# Shaping a nanobody against a YlxQ family RNA-binding protein

One small alanine sits in a loop at the middle of this site, next to a short strand and a pair of aspartates. The target is a YlxQ family RNA-binding protein from Bacillales, possibly just one domain of it, and the binder is a 114-residue nanobody. All structures and binding effects here are computed rather than measured, so they may be mistaken.

Target sequence: MKVGREKWISLLGLAARARELVSGEELVINDIRRKNVYLVLISADASAATAKKIQDKCQHYDIPYKVGADRFVLGSAIGKAERVVIGVKSKGFAGKISDLMDQ

Starting nanobody: QVQLQESGGGLVQAGGSLRLSCAASGSVSGILAMGWYRQAPGKQREFVAISFVDYTRYAGSVKGRFTISRDNAKNTVYLQMNSLEPEDTAVYYCNVIYNQQFYWGQGTQVTVSA

A model of the two together, with the target as the first chain:
């Protein structure tokens, strides 16, 4: 783990406190289908089955996804023990998180 | 795009060791992480280990026996597998996280005989 926190991870935590996230495979898939998310995050250590399922859903519904950090880093950022899949429900947060991840 | 070439698989007796290699080529600037998954006969592909630039993570079943390392100049990840057991028998897949996307190799067979 890096000594300091990455900026996009901190912003993800702010989005969680603003109640602008959904997390967990089933709940995120439901929101992908409803186009209620603007960005999906997948942990770098996701199972191959989960990664493929989320990837296929995002492609089908034209929702961008990004892979970053492991499940414990993602979980901790949003007040959970671990999380493999997170959906960002705010267009503003999604854009800013995506931009920071691309840096 | 990224192309992955695995090597180092083979047959080994229980208690033995193997070293897997995976070289990434093509557009490799910006690789976030390199890692290994495996798929045993009749089972789903499972996580084994992943190396980020500054830390590594292992599945519990291989911790202490397997070591992941990277040569960033060669864009190559290695998996040193020690104290191999028959349940380690699987096809081992290299994966790379590049441009925040998953990329997969074709797999290399590891067979551990009793």
């Amino acid at each position: 783990m890096k000594v300091g926190r990455e900026k996009w991870i901190s912003l993800l935590g702010l989005a969680a406190r603003a109640r602008e996230l959904v997390s967990g495979e089933e709940l995120v898939i439901n929101d992908i289908r409803r186009k209620n998310v603007y960005l999906v995050l997948i942990s770098a250590d996701a199972s191959a089955a989960t990664a493929k399922k989320i990837q296929d859903k995002c492609q089908h519904y034209d929702i961008p996804y990004k892979v970053g950090a492991d499940r414990f880093v993602l979980g901790s950022a949003i007040g959970k023990a671990e999380r493999v899949v997170i959906g960002v429900k705010s267009k503003g947060f999604a854009g800013k998180i995506s931009d920071l991840m691309d840096q | 795009q990224v192309q992955l070439q695995e090597s180092g698989g083979g047959l080994v007796q229980a208690g033995g060791s193997l070293r897997l290699s995976c070289a990434a080529s093509g557009s490799v600037s910006g690789i976030l992480a390199m890692g290994w998954y495996r798929q045993a006969p009749g089972k789903q592909r499972e996580f084994v280990a992943i190396s980020f630039v500054d830390y590594t993570r292992y599945a519990g079943s291989v911790k202490g026996r397997f070591t992941i390392s990277r040569d960033n100049a060669k864009n190559t990840v290695y998996l040193q597998m020690n104290s191999l057991e028959p349940e380690d028998t699987a096809v081992y897949y290299c994966n790379v996280i590049y441009n925040q996307q998953f990329y997969w190799g074709q797999g290399t067979q590891v067979t551990v005989s009793a």

Numbering runs sequentially along each chain and follows no antibody scheme. The central alanine is the target's Ala44, and the nanobody starts with Ile50, Phe52 and Phe102 gathered around it. CDR3 lies along the target strand from Tyr65 to Val67, while Arg57 in CDR2 pairs with the target's Asp45. Each mutant is compared with the parent, meaning the best design up to that point.

## The patch around target Ala44 and Val67

The nanobody with I97V is predicted to be a stronger binder than the parent. Ile97 in CDR3 rests against the target's Val67, and valine, one carbon smaller, touches both Val67 and Ala44. Nearby, the binder's Phe52 gains contact with target Asp70, and its Gln100 trades a backbone-to-backbone hydrogen bond with Val67 for another bond to that residue's backbone. Framework residues Tyr37 and Phe47 lose packing against target Ala46 and Asp45, respectively. The smaller side chain may let the surfaces settle together a little differently, and I97V is carried forward.

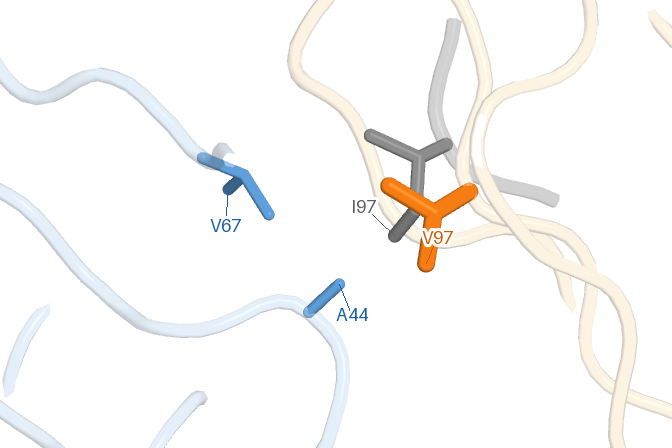
The I97V change beside target Ala44 and Val67, with the old side chain in gray, the new one in orange and target residues in blue. The close-ups each come from a single predicted structure, whose polar contacts are dashed; the discussion ignores those that don't recur across predictions.

With L32F and F52L together, predicted binding moves sharply downward. In the parent, Leu32 in CDR1 only grazes the target's Ala44 and Val67 to Ala69, while Phe52 in CDR2 lies against Ala44, Ala69 and Asp70. The mutant cannot be placed reliably on the target, so there are no new contacts to read. Crowding at 32 or the loss of a flat ring at 52 could each be responsible, and neither change is kept.

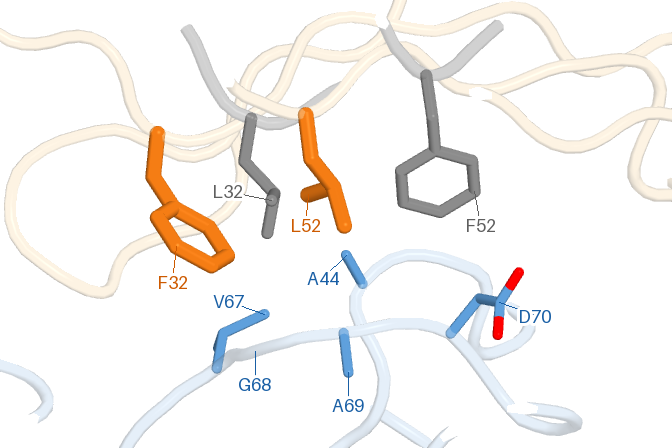
L32F and F52L with target Ala44, Val67, Gly68, Ala69 and Asp70.

## CDR2 and target Asp70

Y55E is a large predicted loss for binding. The binder's Tyr55 leans on the target's Met1 and Asp70 and hydrogen-bonds to Asp70, whereas the glutamate mutant has no dependable bound model. Glutamate removes the ring and would bring a negative charge toward an aspartate, either of which might be costly.

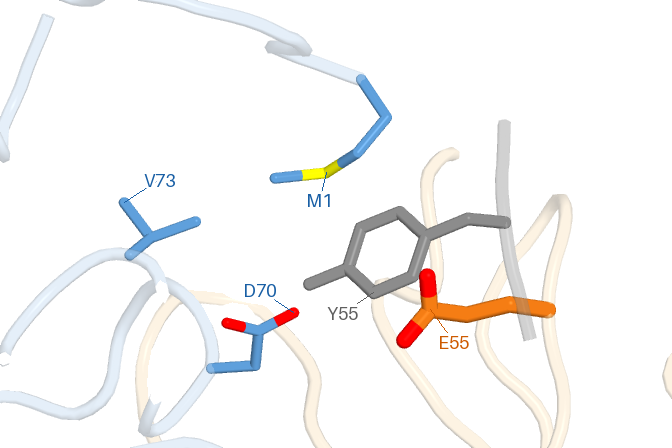
Y55E with target Met1, Asp70 and Val73.

Predicted affinity after Y55R stands far below that of the parent. On paper, a positive side chain suits the target's Asp70, yet this mutant also fails to settle into a convincing complex. In this parent, the opposite charge apparently cannot make up for the tyrosine's packing and hydrogen bond.

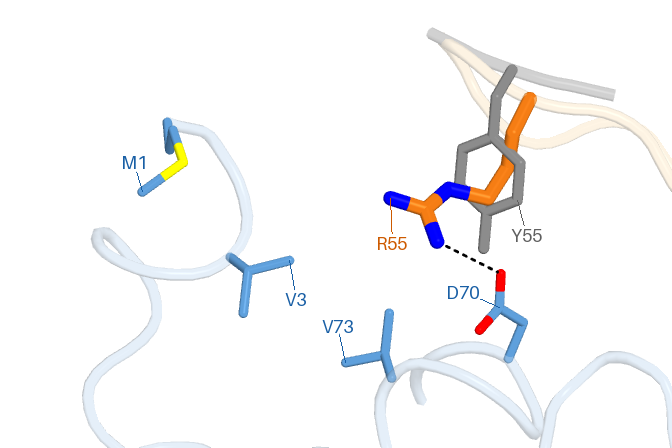
Y55R with target Met1, Val3, Asp70 and Val73.

With Y55N, modelled binding deteriorates badly versus the parent. Asparagine is neutral and can donate a hydrogen bond, but it is much shorter than tyrosine and may not reach the target's Asp70 or Met1. Its binding geometry remains unresolved. Since acidic, basic and neutral replacements all fare poorly, charge alone does not account for the pattern.

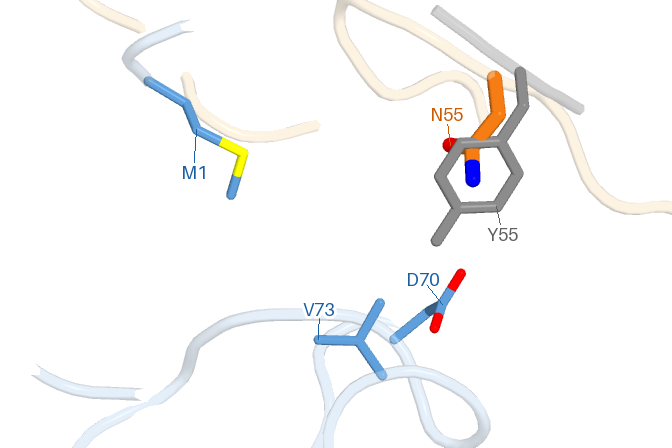
Y55N with target Met1, Asp70 and Val73.

The nanobody with F52I and Y55L is expected to be a far weaker binder than the parent. Both CDR2 rings become branched aliphatic groups, and no trustworthy arrangement on the target emerges. The pair stays hydrophobic but gives up the hydrogen bond to target Asp70 and the flat face that covers Ala44 and Ala69. The cost cannot be divided between the two changes.

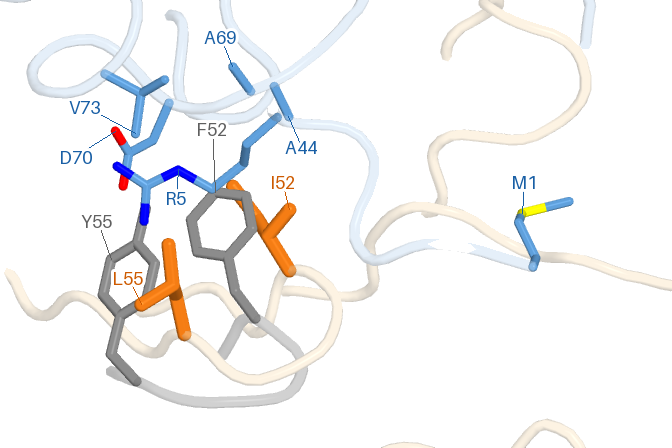
F52I and Y55L with target Met1, Ala44, Ala69 and Asp70.

For F52I with D54F, the predicted direction is steeply downward. The binder's Asp54 has no lasting contact with the target in the parent, so this pair removes a ring from a contacting position and adds one where nothing steadily touches. The resulting complex is too uncertain to interpret. Losing Phe52 is a plausible cause, although D54F could also disturb the loop, and the parent still carries only I97V.

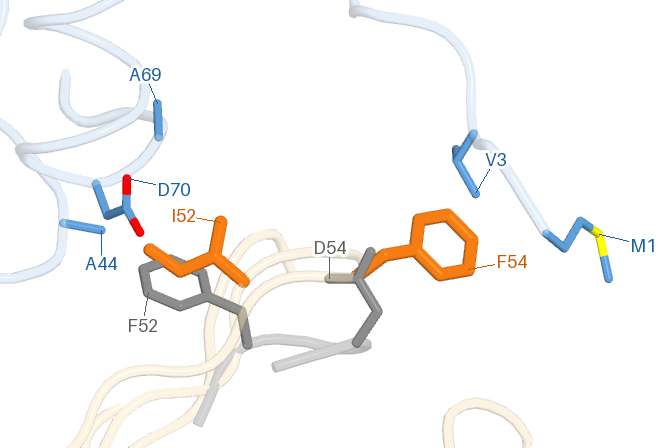
F52I and D54F with target Met1, Ala44, Ala69 and Asp70.

## CDR3 and the target surface from Ala44 to Lys66

Y55R combined with Q100D is a predicted gain for binding. The binder's Arg55 forms a salt bridge with target Asp70, replacing the tyrosine's hydrogen bond and packing. In CDR3, Asp100 keeps the glutamine's contact with target Lys66 and its hydrogen bond to the Val67 backbone, and adds a salt bridge to Lys66.

Y55R alone does very badly in the same parent, so Q100D is what makes the difference between those two mutants. Perhaps anchoring CDR3 holds the nanobody where the arginine can find its partner. Q100D is not tested alone, which leaves open whether arginine beats tyrosine at 55. Both changes go into the parent.

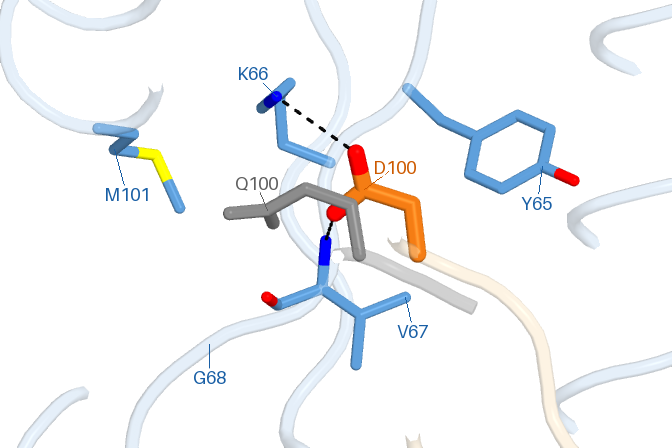
Q100D beside target Tyr65, Lys66, Val67 and Met101.

Computed affinity after F52I and F102V stands far below that of the parent. The binder's Phe102 nestles among the target's Ile42, Ala44, Ala51, Gln55 and Val67, and Phe52 covers Ala44 as well. With both rings gone, the model finds no reliable way to seat the nanobody. Smaller, branched side chains probably leave this surface poorly covered, though neither change is isolated.

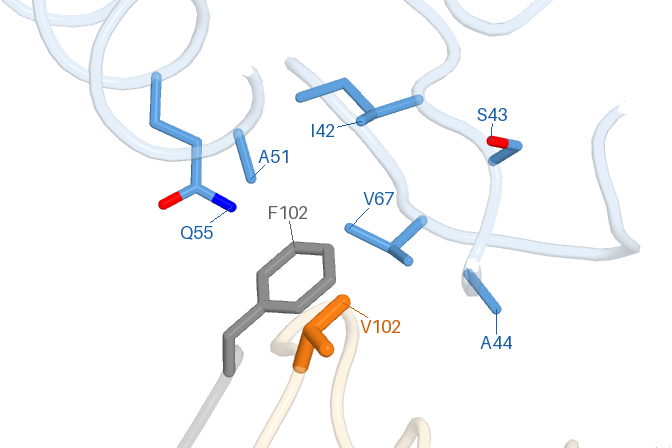
F102V with target Ile42, Ala44, Ala51, Gln55 and Val67.

With N95L, predicted binding falls relative to the parent. The binder's Asn95, at the base of CDR3, only brushes the target's Ala44, and leucine does the same. The added hydrophobicity buys no closer packing, and the contacts do not explain the drop. Asn95 stays.

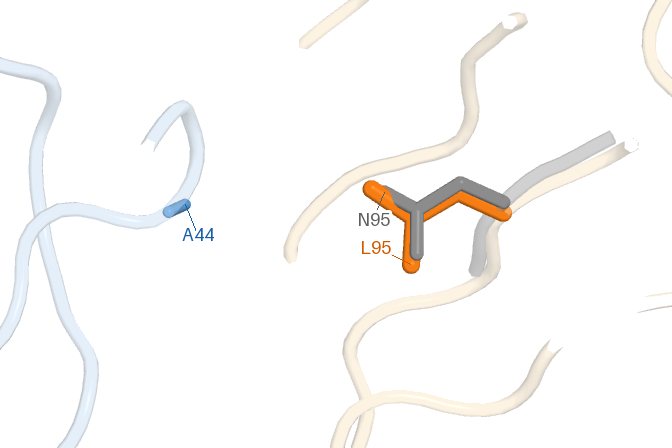
N95L near target Ala44.

The nanobody with S29I and D100T is modelled as a weaker binder than the parent. Position 29 in CDR1 makes no steady target contact as either serine or isoleucine. Thr100 still touches target Lys66, reaches Met101 and bonds backbone to backbone with Val67, but it cannot form the salt bridge.

Elsewhere, the binder's Leu32 shifts from target Val67 to Gly68, and its Phe102 loses touch with target Gln55. Framework Tyr37 gives up a hydrogen bond to the Asp45 backbone and gains contact with Ala48. The missing charge pair is the likeliest cost, but S29I may contribute, and both changes are dropped.

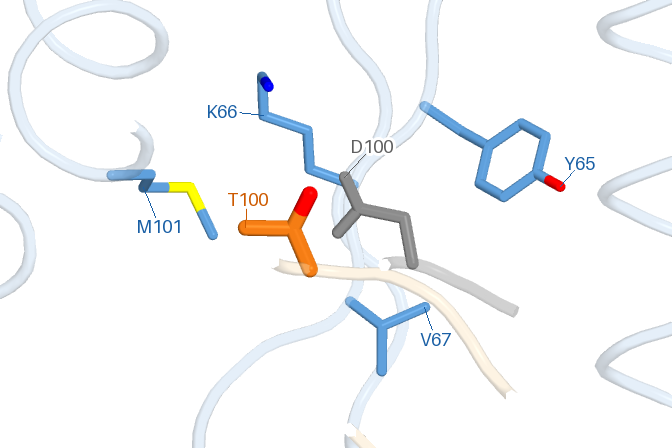
D100T beside target Tyr65, Lys66, Val67 and Met101.

D100G with F102L sends predicted binding a long way downward. Glycine removes the side chain that pairs with target Lys66 and makes CDR3 more flexible, while leucine offers less surface than phenylalanine to the patch around target Ala44 and Ala51. No credible bound structure results, and either change could be to blame.

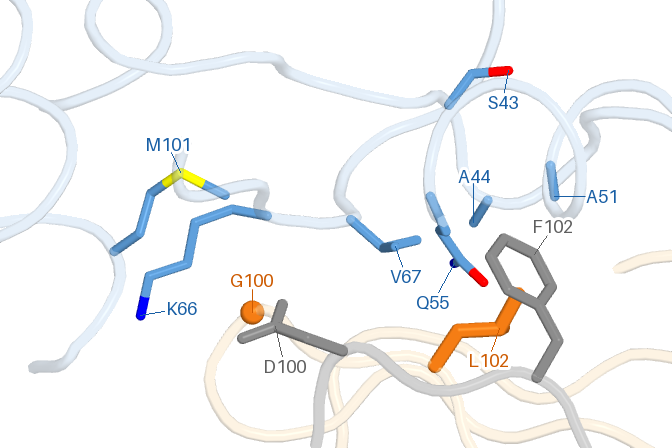
D100G and F102L with target Ala44, Ala51, Lys66 and Val67.

F102Y is an expected gain for binding. The ring keeps its contacts with the target's Ala44, Ala51, Gln55 and Val67, and a hydrogen bond to the Ser43 backbone appears. Contact with target Ile42 is lost, as is a hydrogen bond from the binder's Tyr37 to the Ala46 backbone. Tyrosine seems to suit this spot because it preserves the aromatic face while offering a hydroxyl to a nearby backbone group. It joins the parent.

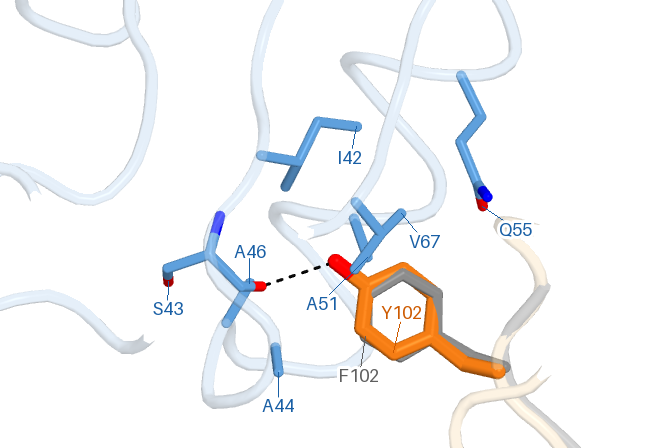
F102Y with target Ile42, Ser43, Ala44, Ala51, Gln55 and Val67.

Predicted affinity after Y102M stands far below that of the parent. Methionine is hydrophobic and fairly long, but it has neither the ring nor the hydroxyl, and its complex cannot be modelled with any assurance. Phenylalanine holds the site without a hydroxyl, so this single change suggests that the ring matters most.

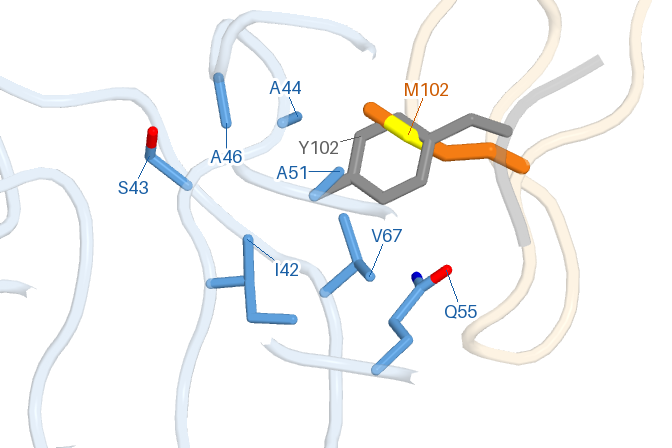
Y102M with target Ser43, Ala44, Ala51, Gln55 and Val67.

## The binder residues near target Asp70 and Ala44

With R55K, computed binding deteriorates versus the parent. Lysine forms a salt bridge with the target's Asp70 just as arginine does, so the contacts alone do not explain the difference. Arginine's broad guanidinium group may meet the carboxylate in a better geometry. Arg55 is retained.

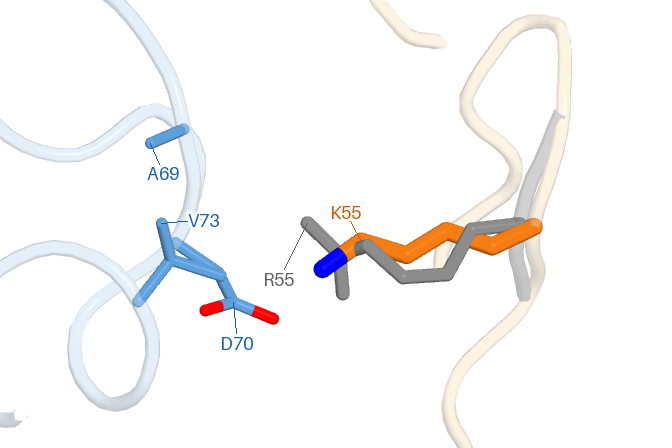
R55K with target Ala69, Asp70 and Val73.

The nanobody with A33S is predicted to bind more strongly than the parent. Position 33 in CDR1 makes only glancing contact with the target's Ala44, before and after, and no new hydrogen bond to the target appears. The hydroxyl might help shape the nanobody's own surface, but the contacts offer no clear reason. The change is kept.

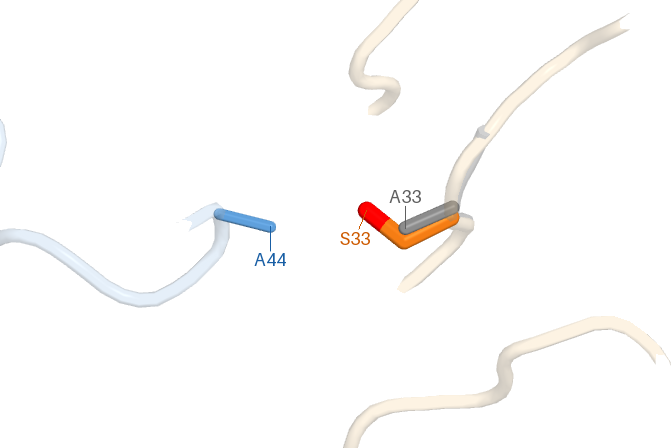
A33S near target Ala44.

## The whole interface

The best design carries A33S, Y55R, I97V, Q100D and F102Y. It is predicted to bind far better than the starting nanobody, and its interface is modelled with confidence.

Final nanobody: QVQLQESGGGLVQAGGSLRLSCAASGSVSGILSMGWYRQAPGKQREFVAISFVDRTRYAGSVKGRFTISRDNAKNTVYLQMNSLEPEDTAVYYCNVVYNDQYYWGQGTQVTVSA

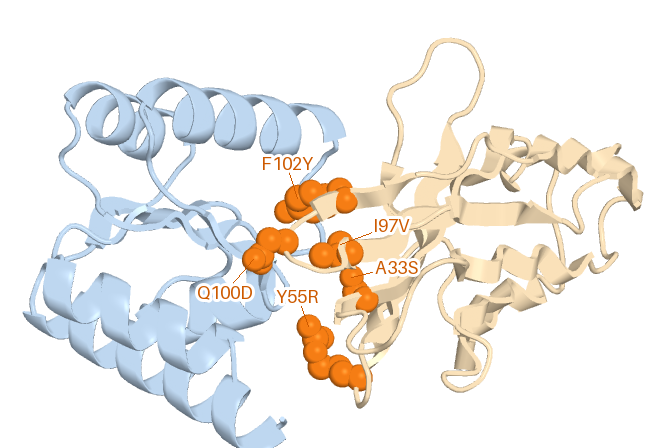
The final complex, with the target in pale blue, the binder in pale orange and side chains that differ from the start as orange spheres.

The predictions favor close, mostly nonpolar cover over the target's Ala44 and Val67. Binder position 102 wants an aromatic ring, preferably tyrosine, which also bonds to the target's Ser43 backbone. Valine does better than isoleucine at 97, and Leu32 covers target Val67 and Gly68. Phe52 is worth keeping, since every mutant without it fares very badly, although each of those carries a second change.

Around that center, the models favor matched charges: binder Asp100 against target Lys66, together with Arg55 against target Asp70. The binder's Arg57 bridges Asp45 and Asp70 despite lying near the target's Arg71, Gln101 hydrogen-bonds to target Tyr65, and Trp104 rests on target Ala48, though none of these three is varied. Small polar residues are preferred where the binder just skims Ala44, with serine at 33 and asparagine at 95.

The predictions argue against aliphatic replacements for the rings at 52 and 102, leucine at 95 and lysine in place of Arg55. They also warn against giving up Tyr55 on its own, because the only replacement that improves modelled binding is arginine accompanied by Asp100.